# Nanobody design against a Xaa-Pro dipeptidyl-peptidase-like domain-containing protein

Target sequence: MNKTQKNLITGAAGQIEIVVDLPKTSVLSTPAIALIAHPHPLFGGTMDNKVAQTLARTCAELGYISVRSNFRGVGQTEGVHDEGVGETEDLLTVLAWAQNEFAAHGAVVLAGFSFGTFVNSLLAQRLRAQNQTIARMVMVGTAAGKWAVQTVPEDSIVIHGELDETIPLYDVLRWAEPQDLPVTVVAGADHFFHRRLQVIKNIIVRQW

Starting nanobody, numbered sequentially rather than by an antibody scheme: EVQLVESGGGLVQAGGSLRLSCVASGILSDNQGLAWYRQPPGNERDWVATINGGRTYYADSVKGRFTVSRDNAKNTLYLQMNSLEPEDTATYYCWDNQDGIWGQGTLVTVSS

This is the structural model for those sequences.
């Protein structure tokens, strides 16, 4: 298993709790960060959610320095939930810290689950405005219809469960259609991919 | 795999109180996000309350009346429901976000 480190860093609303999963081998020509965004805190989401963990491990296996952080008001992260605005600011802080800490300035991966897909879509717009290159986005359970998920790069990996009752599949399809963005639908899967977490990893690896 | 079993539901008069319990039959981490939801008859499942990292959150309809709490030593999530109203009638489910698992539910009926 890849090495895991825990950190606390300073953000705009106070400390931010971080977990870093280092890759076993350096397969990237330039070290790079994968930033993992977890589901909504109001509904019990944390960086330890099983989908978020799967994304983090998968990105580390692909050679990225995989960084999860807790959103405001979760675990040791200070502040209060800010409907994506403060969460996006905190992810910018986390990314900048990780890039400096690990001298990892390669193109960034943004991977998210549920609410985390919305925050990462906002973050992607901010990174593009800063002329930072996004290597890939991974979006599981894309929160279309519930939040104003922004448009994403055309090569984004979008994975959705057929039986998702939290985010109905066709809301994701409506969001994806104007972008000509393919969506990978997992037959029989629910929002949390119960007993199908390995399928998420397999899709990501095959589409990488 | 974690399993969640709710108990404590029943019939209660308006203005009364009940305490629901949700016992986990697996390993829960101390900081795991846990929540209560409810499904009124013929309606969708609604969020009620969450305990996440020692912090609690409540739906507006239950603030001041319901209290969520957790006993980590017993792997048990609680919902203290006071000043119950007929509109609180529902099947109550506990929810484990980390594992994506629902309990089987416990029925609360509030009579006028």
């Amino acid at each position: 298993m890849n090495k895991t480190q825990k950190n606390l860093i300073t953000g705009a609303a106070g400390q931010i709790e971080i977990v870093v999963d280092l890759p076993k081998t350096s397969v990237l020509s330039t070290p790079a960060i994968a930033l993992i965004a977890h589901p909504h805190p109001l509904f019990g989401g944390t960086m330890d959610n099983k989908v978020a963990q799967t994304l983090a491990r998968t990105c580390a296996e692909l050679g990225y320095i995989s960084v999860r952080s807790n959103f405001r008001g979760v675990g040791q992260t200070e502040g209060v939930h800010d409907e994506g605005v403060g969460e996006t600011e905190d992810l910018l802080t986390v990314l900048a810290w990780a890039q400096n800490e690990f001298a990892a300035h390669g193109a960034v991966v943004l991977a998210g689950f549920s609410f985390g897909t919305f925050v990462n879509s906002l973050l992607a717009q901010r990174l593009r405005a800063q002329n930072q290159t996004i290597a890939r986005m991974v979006m599981v359970g894309t929160a279309a219809g519930k939040w104003a998920v922004q448009t994403v790069p055309e090569d984004s990996i979008v994975i959705h469960g057929e039986l998702d009752e939290t985010i109905p599949l066709y809301d994701v399809l409506r969001w994806a259609e104007p972008q000509d963005l393919p969506v990978t639908v997992v037959a029989g899967a629910d929002h949390f991919f119960h007993r199908r977490l390995q399928v998420i990893k397999n899709i990501i690896v095959r589409q990488w | 795999e974690v399993q969640l079993v709710e108990s404590g539901g029943g019939l209660v008069q308006a203005g009364g109180s009940l305490r629901l319990s949700c016992v986990a039959s697996g390993i829960l981490s101390d900081n795991q996000g846990l929540a209560w939801y409810r499904q009124p008859p013929g309606n969708e499942r609604d969020w009620v309350a969450t305990i996440n990292g020692g912090r609690t959150y409540y739906a507006d309809s239950v603030k001041g009346r319901f209290t969520v709490s957790r006993d980590n030593a017993k792997n048990t999530l609680y919902l203290q429901m006071n000043s119950l109203e007929p509109e609180d009638t529902a099947t109550y489910y506990c929810w484990d976000n980390q594992d994506g698992i629902w309990g089987q539910g416990t029925l609360v009926t509030v009579s006028s």

All structures and effects on binding described here are computed predictions, and none has been tested experimentally.

## CDR2 and the end of CDR3

Round 1 tries T50Y in CDR2, where the binder's threonine rests against target L42 and hydrogen-bonds to its backbone. Predicted affinity falls sharply. The tyrosine variant has no reliable modeled pose, perhaps because the ring cannot fit where the small threonine sits.

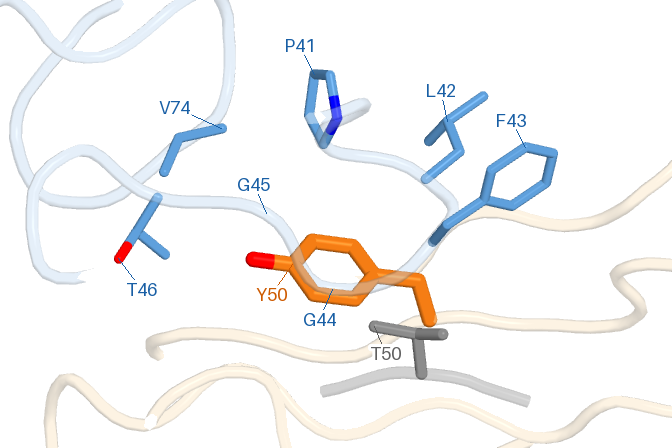
T50Y beside target P41–T46 and V74, with the old side chain in gray, the new one in orange and target residues in blue. Here and below, any dashes link polar atoms that lie close in one sampled model; only those that persist from model to model count as bonds in the text.

Round 2 makes I101V at a CDR3 position that only grazes target H194. Predicted affinity is essentially unchanged, and the starting design remains the running best. Valine grazes the same histidine, so the missing carbon probably matters little. Elsewhere, binder R55 loses its hydrogen bond to target G73.

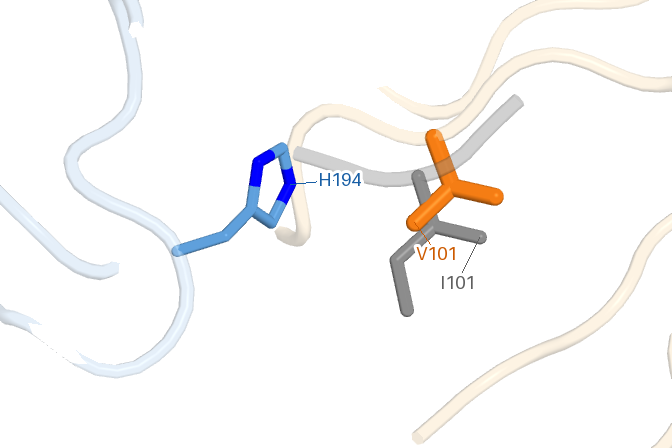
I101V next to target H194.

In round 3, G53D replaces a CDR2 glycine in faint contact with target G75. The variant comes out about level in the prediction and is not kept. Aspartate packs against G75, but binder N52 loses contacts with target G44 and G45, and binder R55 its bond to target G73. The gain and losses may cancel.

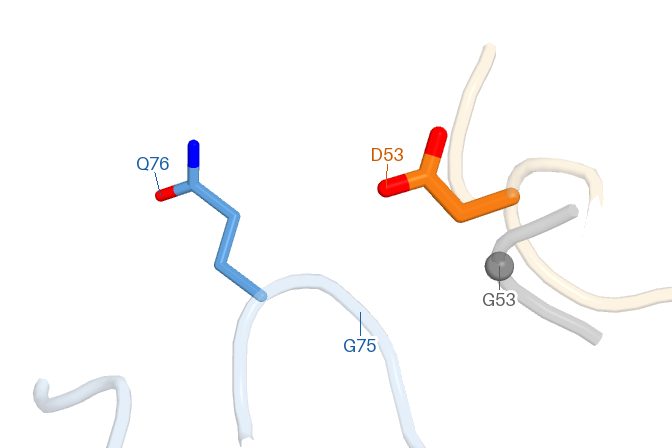
G53D with target G75 and Q76.

Round 4 tests R55Q. The binder's arginine lies against target G73 and hydrogen-bonds to the backbone of G73, T77 and G79. The substitution is expected to make little difference and is dropped. Glutamine retains only the packing and the G79 bond, while binder Y57 loses its bond to target G73. Arginine's charge and extra bonds appear dispensable.

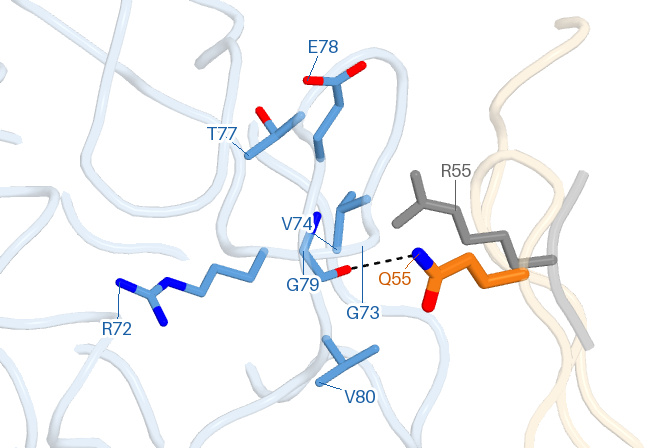
R55Q along the target loop from R72 to V80.

Round 5 makes Y57I, removing a binder tyrosine that leans on target L42 and hydrogen-bonds to the G73 backbone. Predicted affinity holds roughly steady, leaving the running best as it is. Isoleucine hardly reaches L42, binder R55 trades its bond to target G73 for one to G75, and binder N52 loses its bond to target G45. The tyrosine's contacts seem not to be essential.

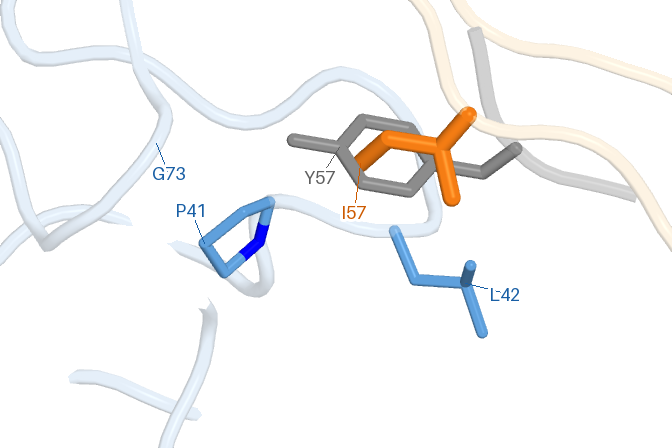
Y57I near target P41, L42 and G73.

## Around the target's G44 loop

Round 6 introduces G33N in CDR1, where the binder's glycine lightly brushes target G44 and T46. The variant comes out far behind in the prediction. Asparagine packs against both residues, but binder N52 loses its contact with G44 and its bonds to the target backbone at P41 and G45. The added side chain probably crowds a close approach.

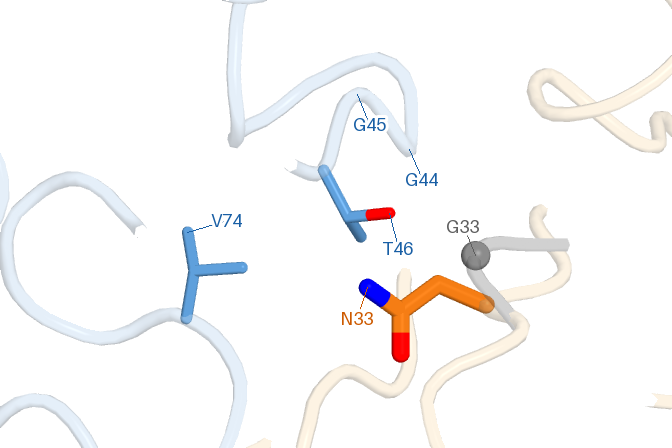
G33N facing target G44, G45, T46 and V74.

Round 7 tries N97W in CDR3. The binder's asparagine hydrogen-bonds to the target's F43 backbone, bonds to N49 through both side chain and backbone, and packs against G44, G45 and F192. Predicted affinity decreases steeply. No dependable pose emerges, and tryptophan is likely too bulky and too poor in polar groups to fill this role.

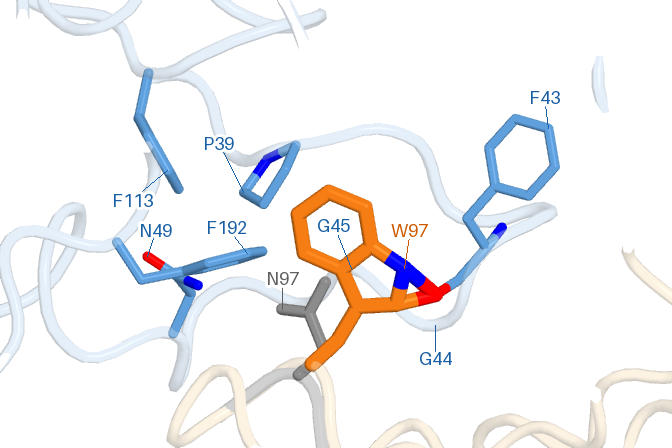
N97W among target P39, F43, G44, G45, N49, F113 and F192.

## The G73 loop, K50 and their neighbors

Round 8 combines R55N/I101V, replacing the binder arginine that bonds to target G73, T77 and G79 and the isoleucine that skims target H194. Predicted affinity rises, and this design becomes the running best. N55 keeps the packing and backbone bond at G73, while V101 still skims H194. Since I101V alone is neutral, R55N is the likelier contributor, though it is never tested alone. A short amide may reach G73 with less flexibility to give up on binding.

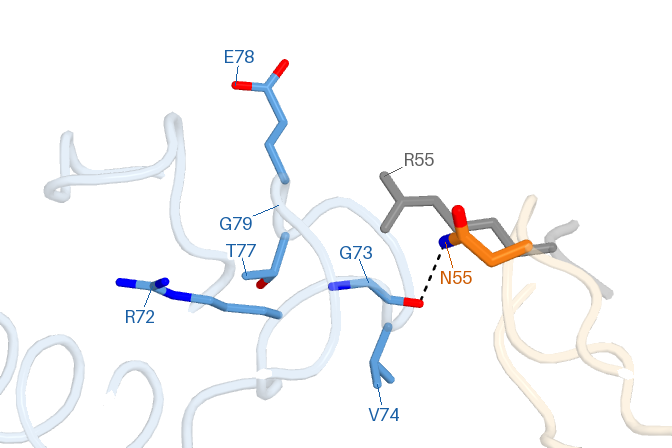
R55N beside target R72, G73, V74, T77, E78 and G79.

Round 9 adds D99L to the new running best. The binder's aspartate forms a salt bridge with target K50, and its backbone hydrogen-bonds to target H194. The substitution is expected to hurt and is discarded. Leucine keeps the backbone bond and rests against K50, while binder Q98 exchanges packing on target D48 for a bond to its backbone. Nonpolar contact is probably a poor substitute for the charge pair.

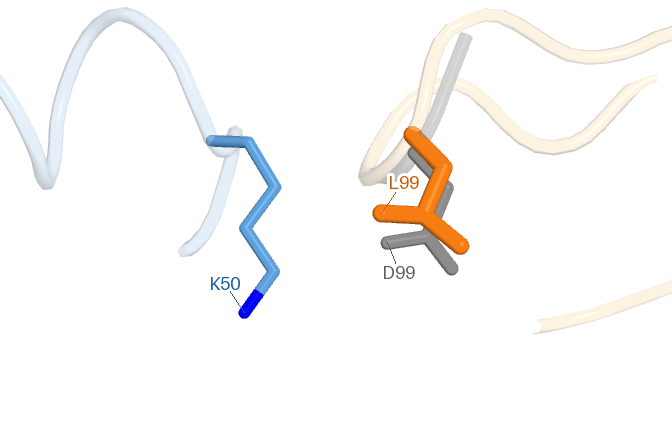
D99L opposite target K50.

Round 10 pairs L34D/N55W. Binder L34 scarcely meets target G44, and binder N55 packs against and bonds to target G73. The pair comes out behind in the prediction. D34 remains marginal, while W55 spreads over target G73, V74 and E78 and bonds to the G75 backbone instead. The broader contact does not explain the decline, and either the new charge or the large ring could be responsible.

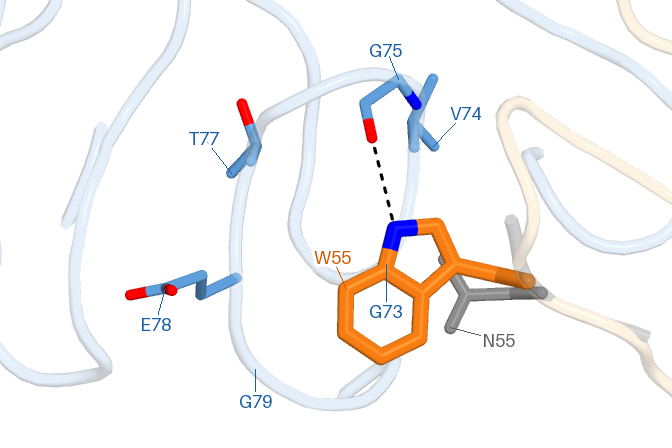
N55W against target G73–G75 and T77–G79.

## CDR1 and the P41–T46 stretch

Round 11 applies G33N to the R55N/I101V design, whose glycine still just brushes target G44 and T46. Predicted affinity falls a long way. Asparagine now packs only against T46, and binder N52 loses no contacts. Disruption of N52 therefore cannot be the whole explanation in round 6. The loop may need glycine's small size or its backbone freedom.

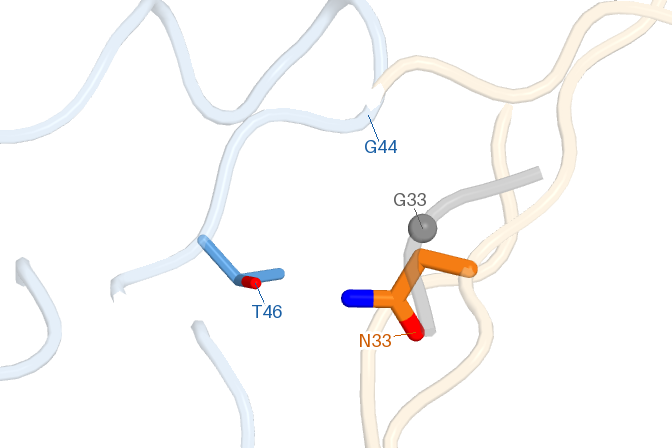
G33N with target G44 and T46.

Round 12 tests G33A/Y57K, changing that same glycine and the binder tyrosine that contacts target L42 and G73. The combination is expected to hurt severely. A33 packs against target G44, and K57 keeps contact with L42 but makes no bond to G73. Binder T50 stops packing on L42, and binder N52 loses its bonds to target P41 and G45. Earlier rounds cast suspicion on position 33, but lysine may share the blame.

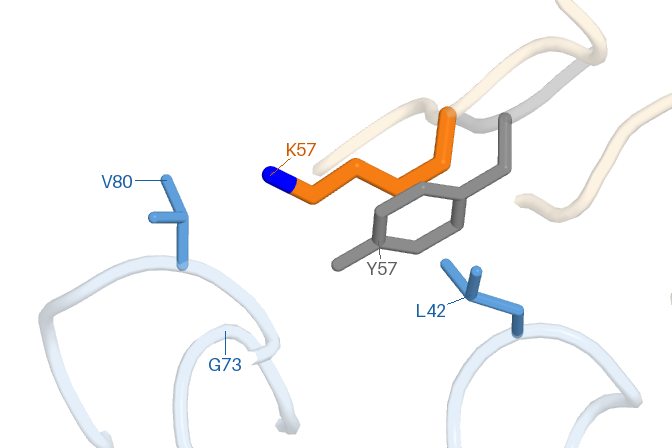
Y57K near target L42, G73 and V80.

Round 13 makes T50P/N97S, altering the binder threonine bonded to target L42 and the asparagine nestled among target F43, G44, G45, N49 and F192. Predicted affinity decreases greatly. Proline still packs on L42, but neither it nor binder W47 bonds to that backbone. Serine contacts G44 and keeps the backbone bond to N49, losing the rest. New contacts from binder S29 to target D48, and from binder N52 to target T46 and G75, apparently do not compensate. The two substitutions' effects cannot be separated.

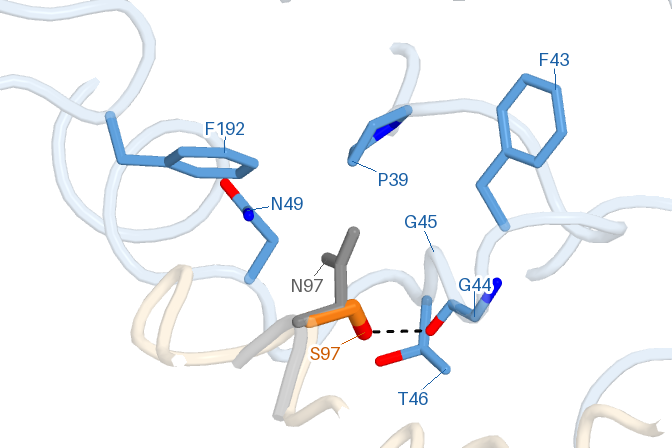
N97S surrounded by target P39, F43–T46, N49 and F192.

Round 14 joins G33A/G53F, replacing binder glycines in light contact with target G44 and T46, and with G75, respectively. This variant lands behind the running best in the prediction. A33 packs against G44, and F53 against target G75 and Q76. Binder N52 gains a bond to G75 but loses those to target P41 and G45. Both G33A variants lose these bonds, which suggests crowding by alanine, although it is never tested alone.

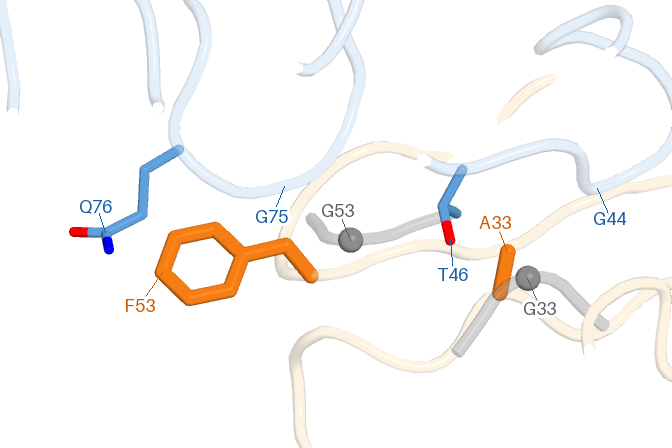
G33A/G53F with target G44, T46, G75 and Q76.

## The F192 patch and outer CDR1

Round 15 tries W95H in CDR3, where the binder's tryptophan packs against target F192 and hydrogen-bonds to the F43 backbone. Predicted affinity increases, making R55N/W95H/I101V the running best. Histidine keeps the F192 packing without the F43 bond, and binder E1 gains packing and a hydrogen bond with target H194. Binder N52, N55 and Y57 each lose a contact around target G73 and V74. The smaller ring may let the nanobody settle toward H194, though the contacts alone do not establish the cause.

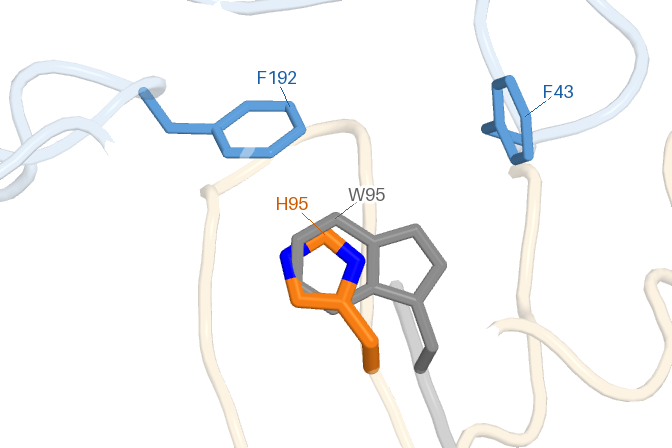
W95H beside target F43 and F192.

Round 16 makes L28I at a CDR1 position with no lasting target contact. Predicted affinity stays about the same, and the substitution is not carried forward. Isoleucine makes no stable contact either, as might be expected of a conservative swap away from the interface.

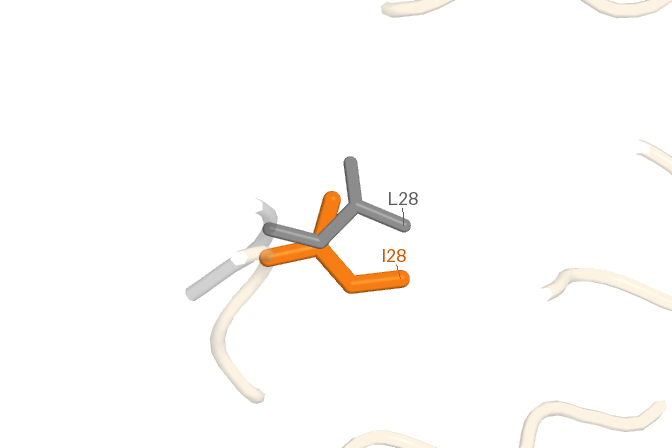
L28I, with no target residue near enough to be shown.

## What the target wants from a binder

The best design overall carries R55N/W95H/I101V. It comes out ahead of the start in the prediction, and its interface is modeled with confidence.

Final nanobody: EVQLVESGGGLVQAGGSLRLSCVASGILSDNQGLAWYRQPPGNERDWVATINGGNTYYADSVKGRFTVSRDNAKNTLYLQMNSLEPEDTATYYCHDNQDGVWGQGTLVTVSS

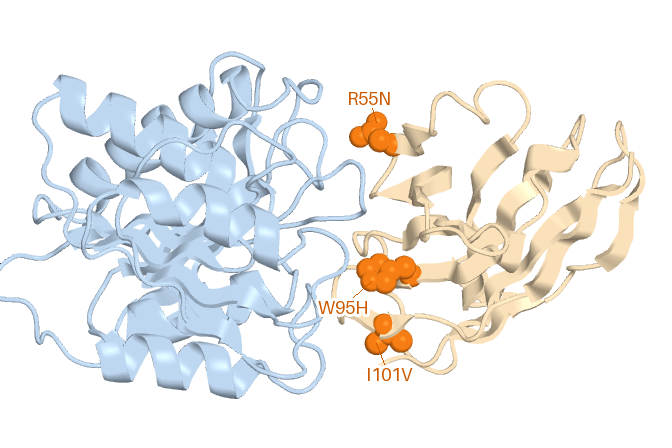
The final complex, with the target in pale blue, the binder in pale orange and side chains that differ from the start as orange spheres.

The predictions favor compact polar side chains that hydrogen-bond to the exposed backbone of the target's glycine-rich loops. Binder T50 bonds to target L42, binder N52 to P41 and G45, and binder N55 to G73. Binder N97 bonds to target F43 and also engages N49.

Rings supply much of the packing, with binder W47 on target L42 and F43, binder Y57 on L42, and binder H95 on F192, where histidine is favored over tryptophan. Binder D99 offers a negative charge to target K50, and binder Q98 contacts D48 and K50. Binder E1 pairs with target R195 and H194, although neither it, W47, N52 nor Q98 is varied.

The predictions argue for keeping glycine at binder position 33, avoiding bulky rings at 50 and 97, and preserving the charge at 99. Binder positions 28, 53, 57 and 101 tolerate the single substitutions tried. Extra contact is an unreliable guide here, since several larger side chains touch more of the target while predicted affinity falls.